# Side-chain changes in a minibinder against a bacterial MPN domain-containing protein

The site on this bacterial MPN domain-containing protein mixes exposed hydrophobic side chains with acidic ones and a lysine. A binder has to cover the nonpolar surface without leaving charges or backbone groups unpartnered. Here an 85-residue helical minibinder meets that problem. Nothing has been tested at the bench: all structures and binding effects are computed.

Target sequence: MNLNLFGEPVPPVTKRIMVRSIEARYRNEVVRDDAPEWVSMRFTKPEQVYEMFRDLRRETKEHFVVLHLDGKNRIVCFDRVSIGSLNQAIVHPREVFKTACLSNAAAILLVHNHPTGDPNPSSEDIAITKRLKESGDILGIRVLDHIIVGDDEFLSFVEQGLL

Starting binder: GDDDDEEEYERSLAVWRRNPSLRRAYRRLLRRLRAAGESDDDEEIVEAFYAEVAAAGDADEEDVAAVVRYLRLLYRRLRRLYRRQ

This is the structural model for those sequences.
């Protein structure tokens, strides 16, 4: 035991150890003010997703949005993965699924708009969806559908037999 | 059985894919039914669709019948694919 000049015990020298930690938090965002009353947060039909994100039809760039669902198919949050040209490097499984893992998603829905108003999928849309589906099967986070928002219509990959 | 359903699903899907006017009619019906607070009952929706497109008389009757079969099979498929865990 060390004593100071007055015969008193000197406390041990200690230090504080600080390391960065990581956490995620939800924020609330209004995605549509005037949604019809029938639109539910429990996903059962692709029309619900179209009605929630109908305002994407007004965007001049492609927005790729991912809805995160819990085990009861309730929409718990969404992630705006990219704005601008869609390609497999930008809409990559690591970018899509990192937030899905953080929200504890059981399943996800893919949504994007075509500024042309034509909801038919491009070859790149199909390739991106296939890659994400395969990745989700590995991670245990199912890709339930992909909805393309056009001007006054939408396309569901499941409805078209693409998923 | 399930094999028969899959074959019919594929045949009727092909008709669905090539008939954008019938797809748009289906979408318009759903939007109208939802706005009116009408049922989500699959059979009621399919019957309303058939009645509406048959009354219009613009589409090939064989195509309308195939799209009706497709919609019934699609609803079965959606229930299986969207099933909660």
């Amino acid at each position: 035991m060390n004593l100071n000049l007055f015969g008193e015990p000197v406390p041990p020298v200690t230090k504080r150890i600080m390391v960065r930690s990581i956490e995620a938090r939800y924020r609330n965002e209004v995605v549509r003010d005037d949604a019809p009353e029938w639109v539910s947060m429990r996903f059962t039909k692709p029309e619900q997703v179209y009605e929630m994100f109908r305002d994407l039809r007004r965007e001049t760039k492609e927005h790729f949005v991912v809805l995160h669902l819990d085990g009861k198919n309730r929409i718990v949050c969404f992630d705006r993965v990219s704005i601008g040209s869609l390609n497999q490097a930008i809409v990559h499984p690591r970018e899509v699924f990192k937030t899905a893992c953080l929200s504890n998603a059981a399943a996800i829905l893919l949504v994007h708009n075509h500024p042309t108003g034509d909801p038919n999928p491009s070859s790149e849309d199909i390739a991106i969806t296939k890659r994400l589906k395969e990745s989700g099967d590995i991670l245990g986070i199912r890709v339930l559908d992909h909805i393309i928002v056009g001007d006054d219509e939408f396309l569901s990959f499941v409805e078209q037999g693409l998923l | 059985g399930d094999d028969d359903d899959e074959e019919e699903y594929e045949r009727s899907l092909a008709v669905w894919r090539r008939n954008p006017s019938l797809r748009r009619a289906y979408r318009r019906l759903l939007r109208r039914l939802r706005a009116a607070g009408e049922s989500d009952d699959d059979e009621e929706i399919v019957e309303a669709f058939y009645a509406e497109v048959a009354a219009a008389g613009d589409a090939d009757e064989e195509d309308v019948a195939a799209v009706v079969r497709y919609l019934r099979l699609l609803y079965r498929r959606l229930r299986r694919l969207y099933r909660r865990q």

Each candidate is made from, and compared with, the template, meaning the best design so far. Mutated positions always belong to the binder.

## W16F and R24K

This pair is predicted to destabilize the complex. In the template, W16 on helix 1 hydrogen-bonds to the backbone of target E159, while R24 on helix 2 only grazes target E153. The candidate has no reliable placement. Phenylalanine lacks the indole's hydrogen-bond donor, a plausible cost, though R24K may contribute.

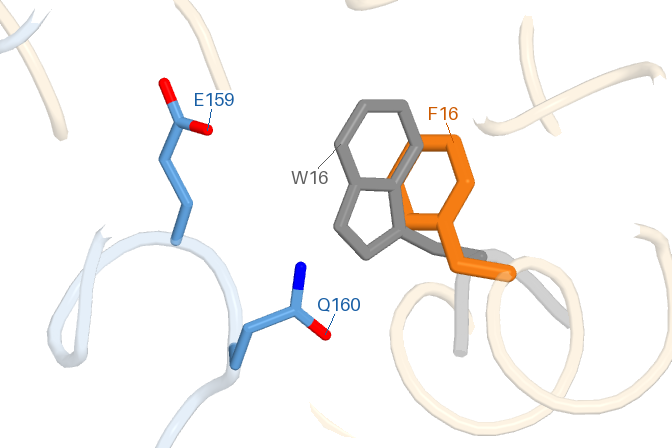
W16F overlaid on the template pose near target E159 and Q160, with the old side chain gray, the new one orange and target residues blue. Each close-up shows one of several predicted models, with close polar atoms joined by dashes; the text counts only contacts that most of the models share.

## R27H and Y70H

With R27H and Y70H, the candidate comes out behind in the prediction. R27 on helix 2 lies against target F154 and forms a salt bridge with target E159, whose backbone hydrogen-bonds to Y70 on helix 4. Both links to that glutamate change at once, and no dependable pose shows which matters.

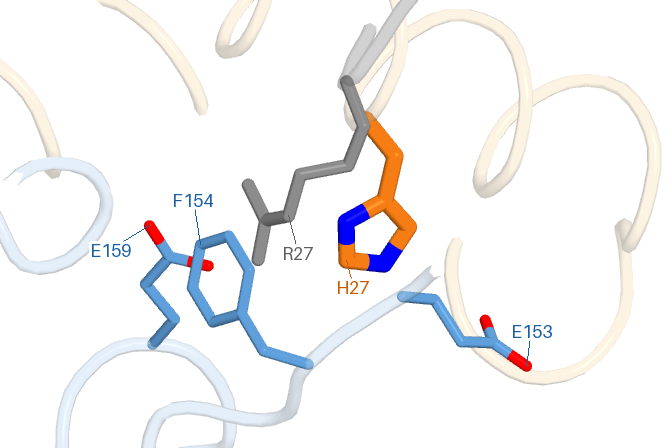
R27H overlaid on the template pose beside target E153, F154 and E159.

## Y9K and R84Y

Together these mutations are predicted to destabilize the complex. Y9 on helix 1 brushes target V158 and G161. R84, in the tail, rests on target K72 and N73 near the like charge of target R42. Removing that repulsion might seem helpful, but the candidate's position is uncertain and the cause unresolved.

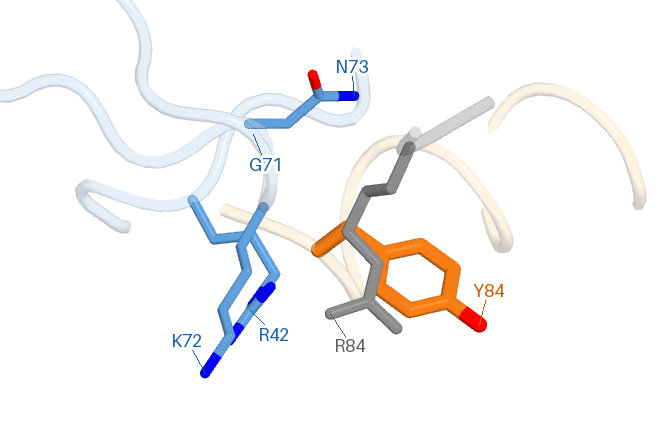
R84Y overlaid on the template pose among target R42, G71, K72 and N73.

## L74Y and R77Y

Tyrosines at both of these helix 4 positions come out behind in the prediction. L74 sits against target E159, and R77 just reaches target L163. Two rings a turn apart may be hard to accommodate, but without a credible pose neither can be blamed alone.

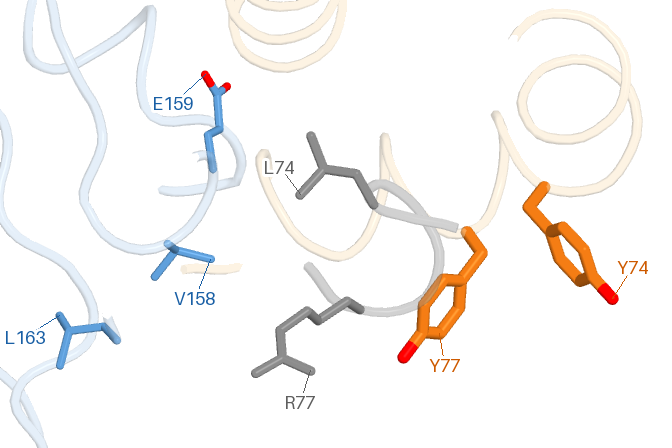
L74Y and R77Y overlaid on the template pose near target V158, E159 and L163.

## D40L

D40L is predicted to destabilize the complex, leaving the binder with no well-defined placement. This loop aspartate makes only marginal contact with target K45. Leucine may forfeit a weak charge attraction or disturb the loop.

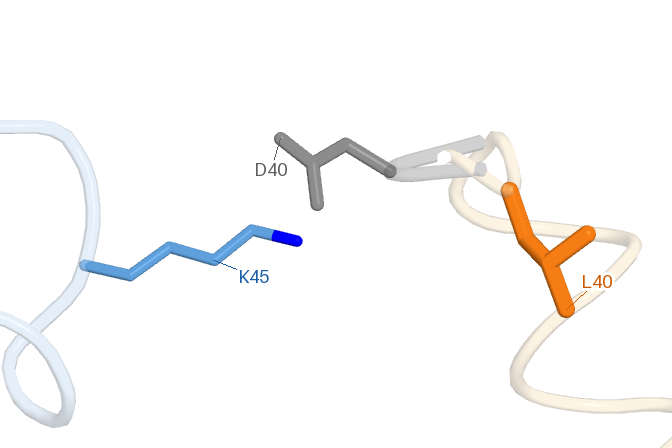
D40L overlaid on the template pose near target K45.

## Y26L

Y26L on helix 2 comes out behind in the prediction, with an unsettled pose. The tyrosine scarcely meets target E47, so interface contacts do not explain the loss.

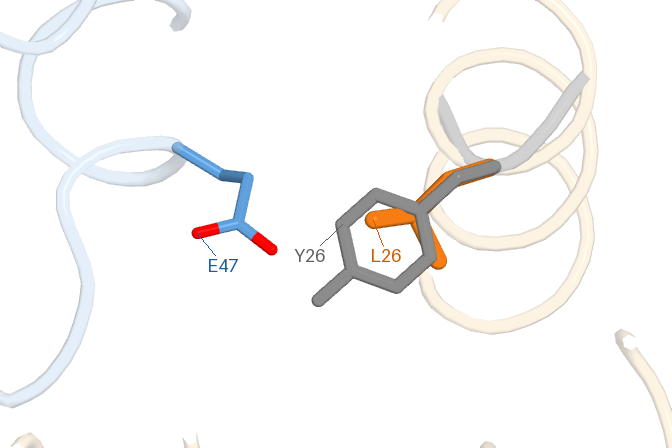
Y26L overlaid on the template pose near target E47.

## W16Y

W16Y is predicted to stabilize the complex and becomes the template. The tryptophan's bond to the backbone of target E159 gives way to a tyrosine hydrogen bond with target Q160. Both residues carry a donor that phenylalanine lacks, suggesting that this position suits a ring with a polar group.

The binder also shifts. Its R27 gives up target F154 and E159 to hydrogen-bond with target N120, and its R17 loses the backbone of target Q160. Binder R31 gains a salt bridge to target E153, and binder R34 settles on target F154.

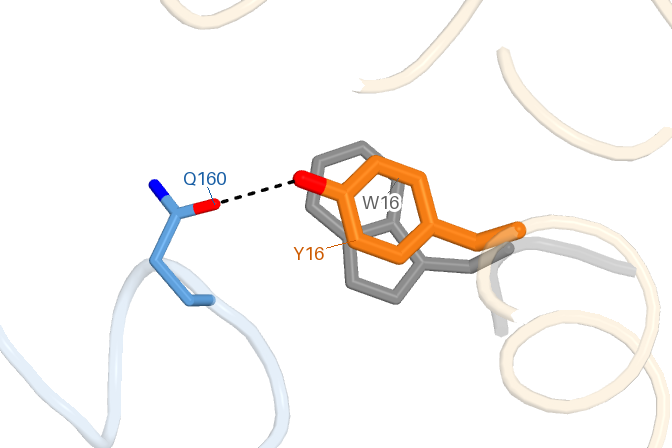
W16Y beside target Q160, with the old binder overlaid on the new pose.

## R77K

Although it keeps the charge, R77K comes out far behind in the prediction and cannot be placed reliably. R77 has only glancing contact with target L163, too little to explain so large an effect. Arginine's longer reach and additional donors may matter.

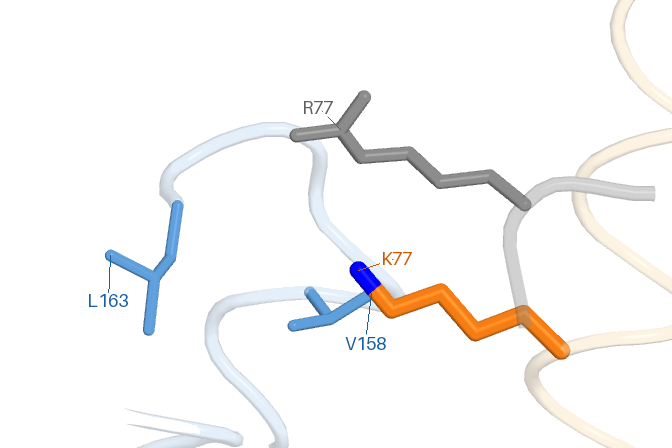
R77K overlaid on the template pose near target V158 and L163.

## R27H and Y82D

This combination is predicted to destabilize the complex greatly. R27 now bonds to target N120 and leans on target Q160. Y82 on helix 4 nestles among target F43, T44, K45, P46, L144 and D145, hydrogen-bonding to D145 and, through its backbone, to target N73. No trustworthy pose emerges. Aspartate would remove the ring and put negative charge near D145, a likely but unisolated cause.

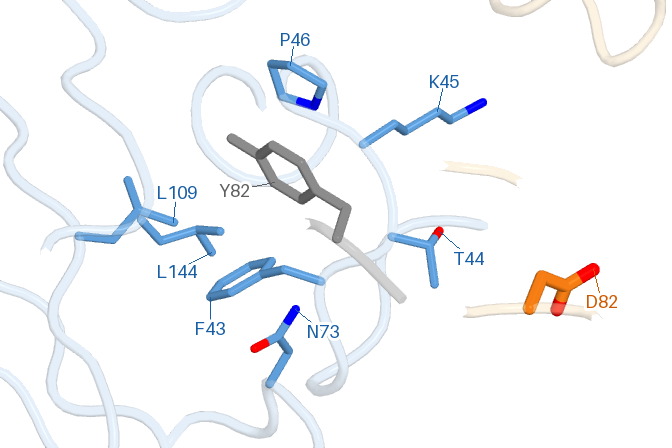
Y82D overlaid on the template pose among target F43, T44, K45, P46, N73, L109 and L144.

## L78Q and Y82W

The candidate carrying L78Q and Y82W comes out far behind in the prediction, its binding mode unclear. L78 on helix 4 covers target V158 and E159, and glutamine makes that position polar. Tryptophan is bulkier than Y82 and lacks the hydroxyl suited to target D145. Either could be responsible.

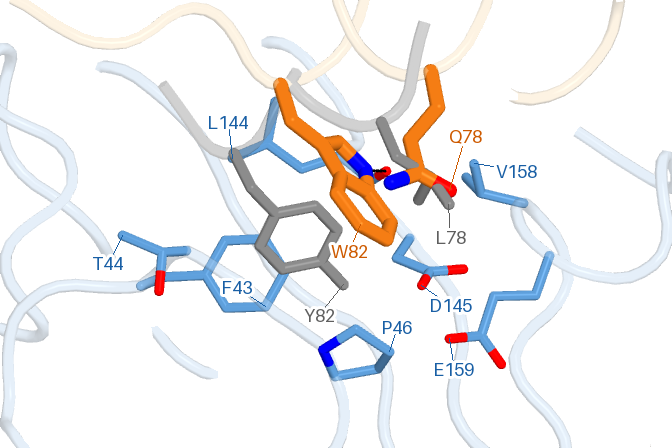
Y82W and L78Q with target F43, T44, P46, L144, D145, V158 and E159.

## R31Y and L74I

Strong destabilization of the complex is predicted for this pair, and no firm pose results. Tyrosine cannot keep the salt bridge from R31 on helix 2 to target E153. Isoleucine, branched near the backbone, may also fit target V158 and E159 less well than L74 does.

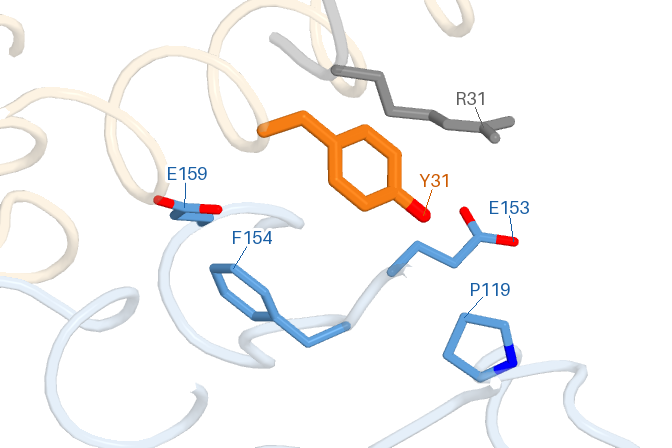
R31Y overlaid on the template pose near target P119, E153, F154 and E159.

## R27H and L30V

These helix 2 mutations come out far ahead in the prediction, and both enter the template. Where R27 met target N120 and Q160, H27 lies against target F154 and E159 and hydrogen-bonds to the latter. L30 only skimmed target E159, whereas V30 contacts target E47.

As the pose shifts, binder Y16 moves its hydrogen bond from target Q160 to E159, and binder L13 gains contact with Q160. The links from binder R31 to target E153 and from binder R34 to target F154 disappear. Histidine's compact, polar ring plausibly suits a site between an aromatic and an acid. However, R27H loses in its earlier pairings, so the credit belongs to this combination.

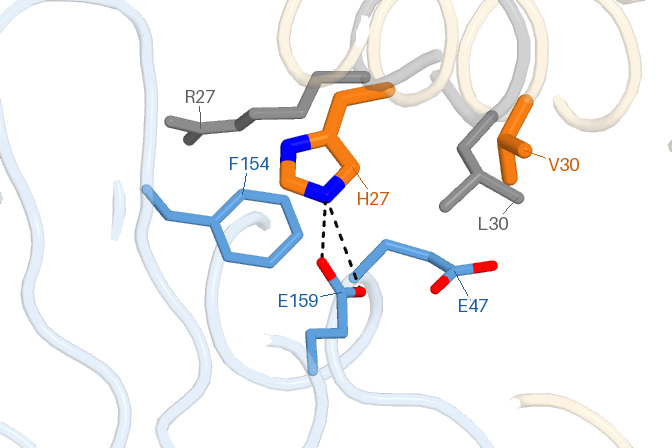
R27H and L30V near target E47, F154 and E159, with the old binder overlaid on the new pose.

## R34M

R34M leaves the predicted stability essentially unchanged, so the template keeps arginine. R34 on helix 2 rests on target W38 and forms a salt bridge with target E47, but lies near the positive target K45. Methionine contacts target W38, K45 and Q48, so losing the attraction and the repulsion may roughly cancel. Elsewhere, binder R31 gains a salt bridge to target E51, while binder R84 leaves target K72 and N73.

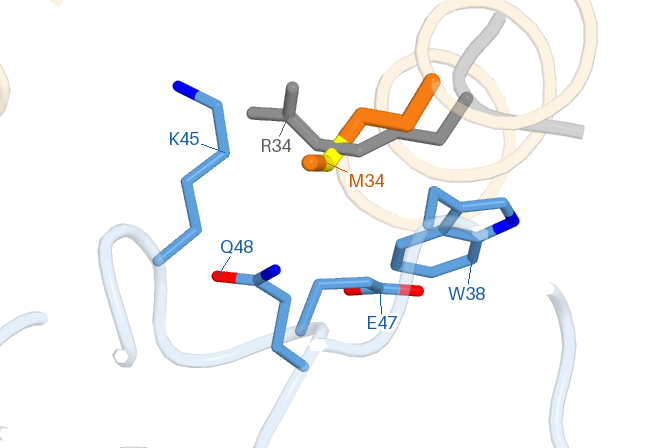
R34M with target W38, K45, E47 and Q48.

## R34L and L74Y

In the prediction, R34L with L74Y comes out far behind and has no convincing pose. Leucine gives up the salt bridge to target E47, but so does the tolerated methionine, so charge alone is an unlikely explanation. Leucine's branching may fit poorly at target W38, or tyrosine may crowd the spot where L74 meets target E159.

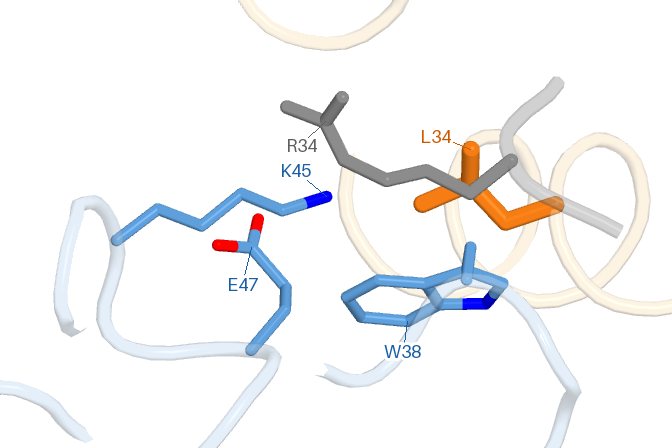
R34L with target W38, K45 and E47.

## L74Y and L78A

Paired with L78A, L74Y is predicted to stabilize the complex, and both are carried forward. L74 contacts target E159, while Y74 covers target V158 as well. A78 retains only a trace of leucine's contact with V158. The gain comes despite lost contacts from binder R24, Y82 and Q85 to target E153, K45 and G71, respectively.

Alanine may make room for the ring one turn away, which would fit the losses of both L74Y candidates that keep L78. Neither mutation is tested alone.

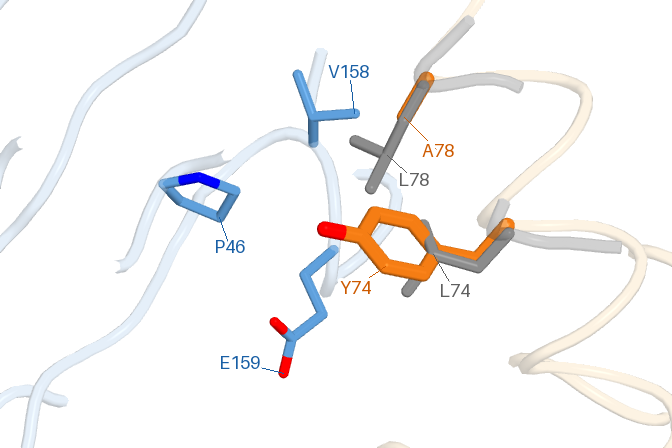
L74Y and L78A with target P46, V158 and E159.

## Y26F and Q85M

This candidate comes out level in the prediction, and the template stands. Tyrosine and phenylalanine at position 26 both just graze target E159. Terminal Q85 brushes target N73, A106, A107 and R142, and M85 brushes target G71 instead. Such peripheral contacts appear to matter little.

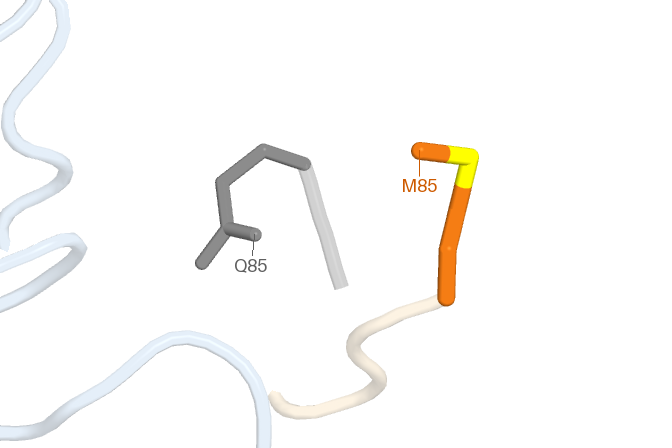
Q85M, with the old binder overlaid on the new pose and no target residue near enough to draw.

## The resulting design

The best design combines W16Y, R27H, L30V, L74Y and L78A. It comes out far ahead of the start in the prediction, with a confidently modelled interface.

Final binder: GDDDDEEEYERSLAVYRRNPSLRRAYHRLVRRLRAAGESDDDEEIVEAFYAEVAAAGDADEEDVAAVVRYLRLYYRRARRLYRRQ

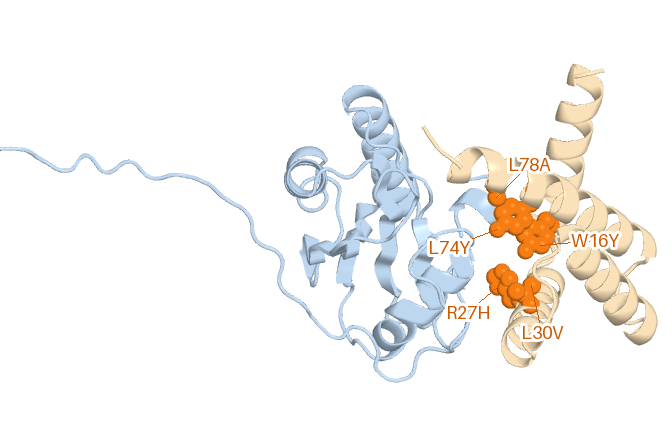
The final complex, with the target pale blue, the binder pale orange and the side chains that differ from the start shown as orange spheres.

## What this target wants from a binder

The predictions favor polar aromatic rings around the target helix bearing V158, E159 and Q160. Binder Y16 and H27 hydrogen-bond to E159, Y70 bonds to its backbone, and Y74 covers it and V158. H27 and Y74 are favored alongside smaller neighbors, V30 and A78. Binder Y82 appears to anchor a second patch, suiting both the nonpolar target F43 and L144 and the acidic D145.

Arginines line the edges. Binder R23 and R24 pair with target E153, R31 with target D152, and R34 with target E47, although methionine serves about as well at 34. Binder R77 bonds to the backbone of target L163.

The predictions disfavor R77K most strongly among single mutations, along with D40L and Y26L, so sparse contact does not make a position free to change. Pairs that replace Y82 or Y70, remove the donor at 16, or install Y74 beside L78 are also best avoided, though their individual effects remain uncertain.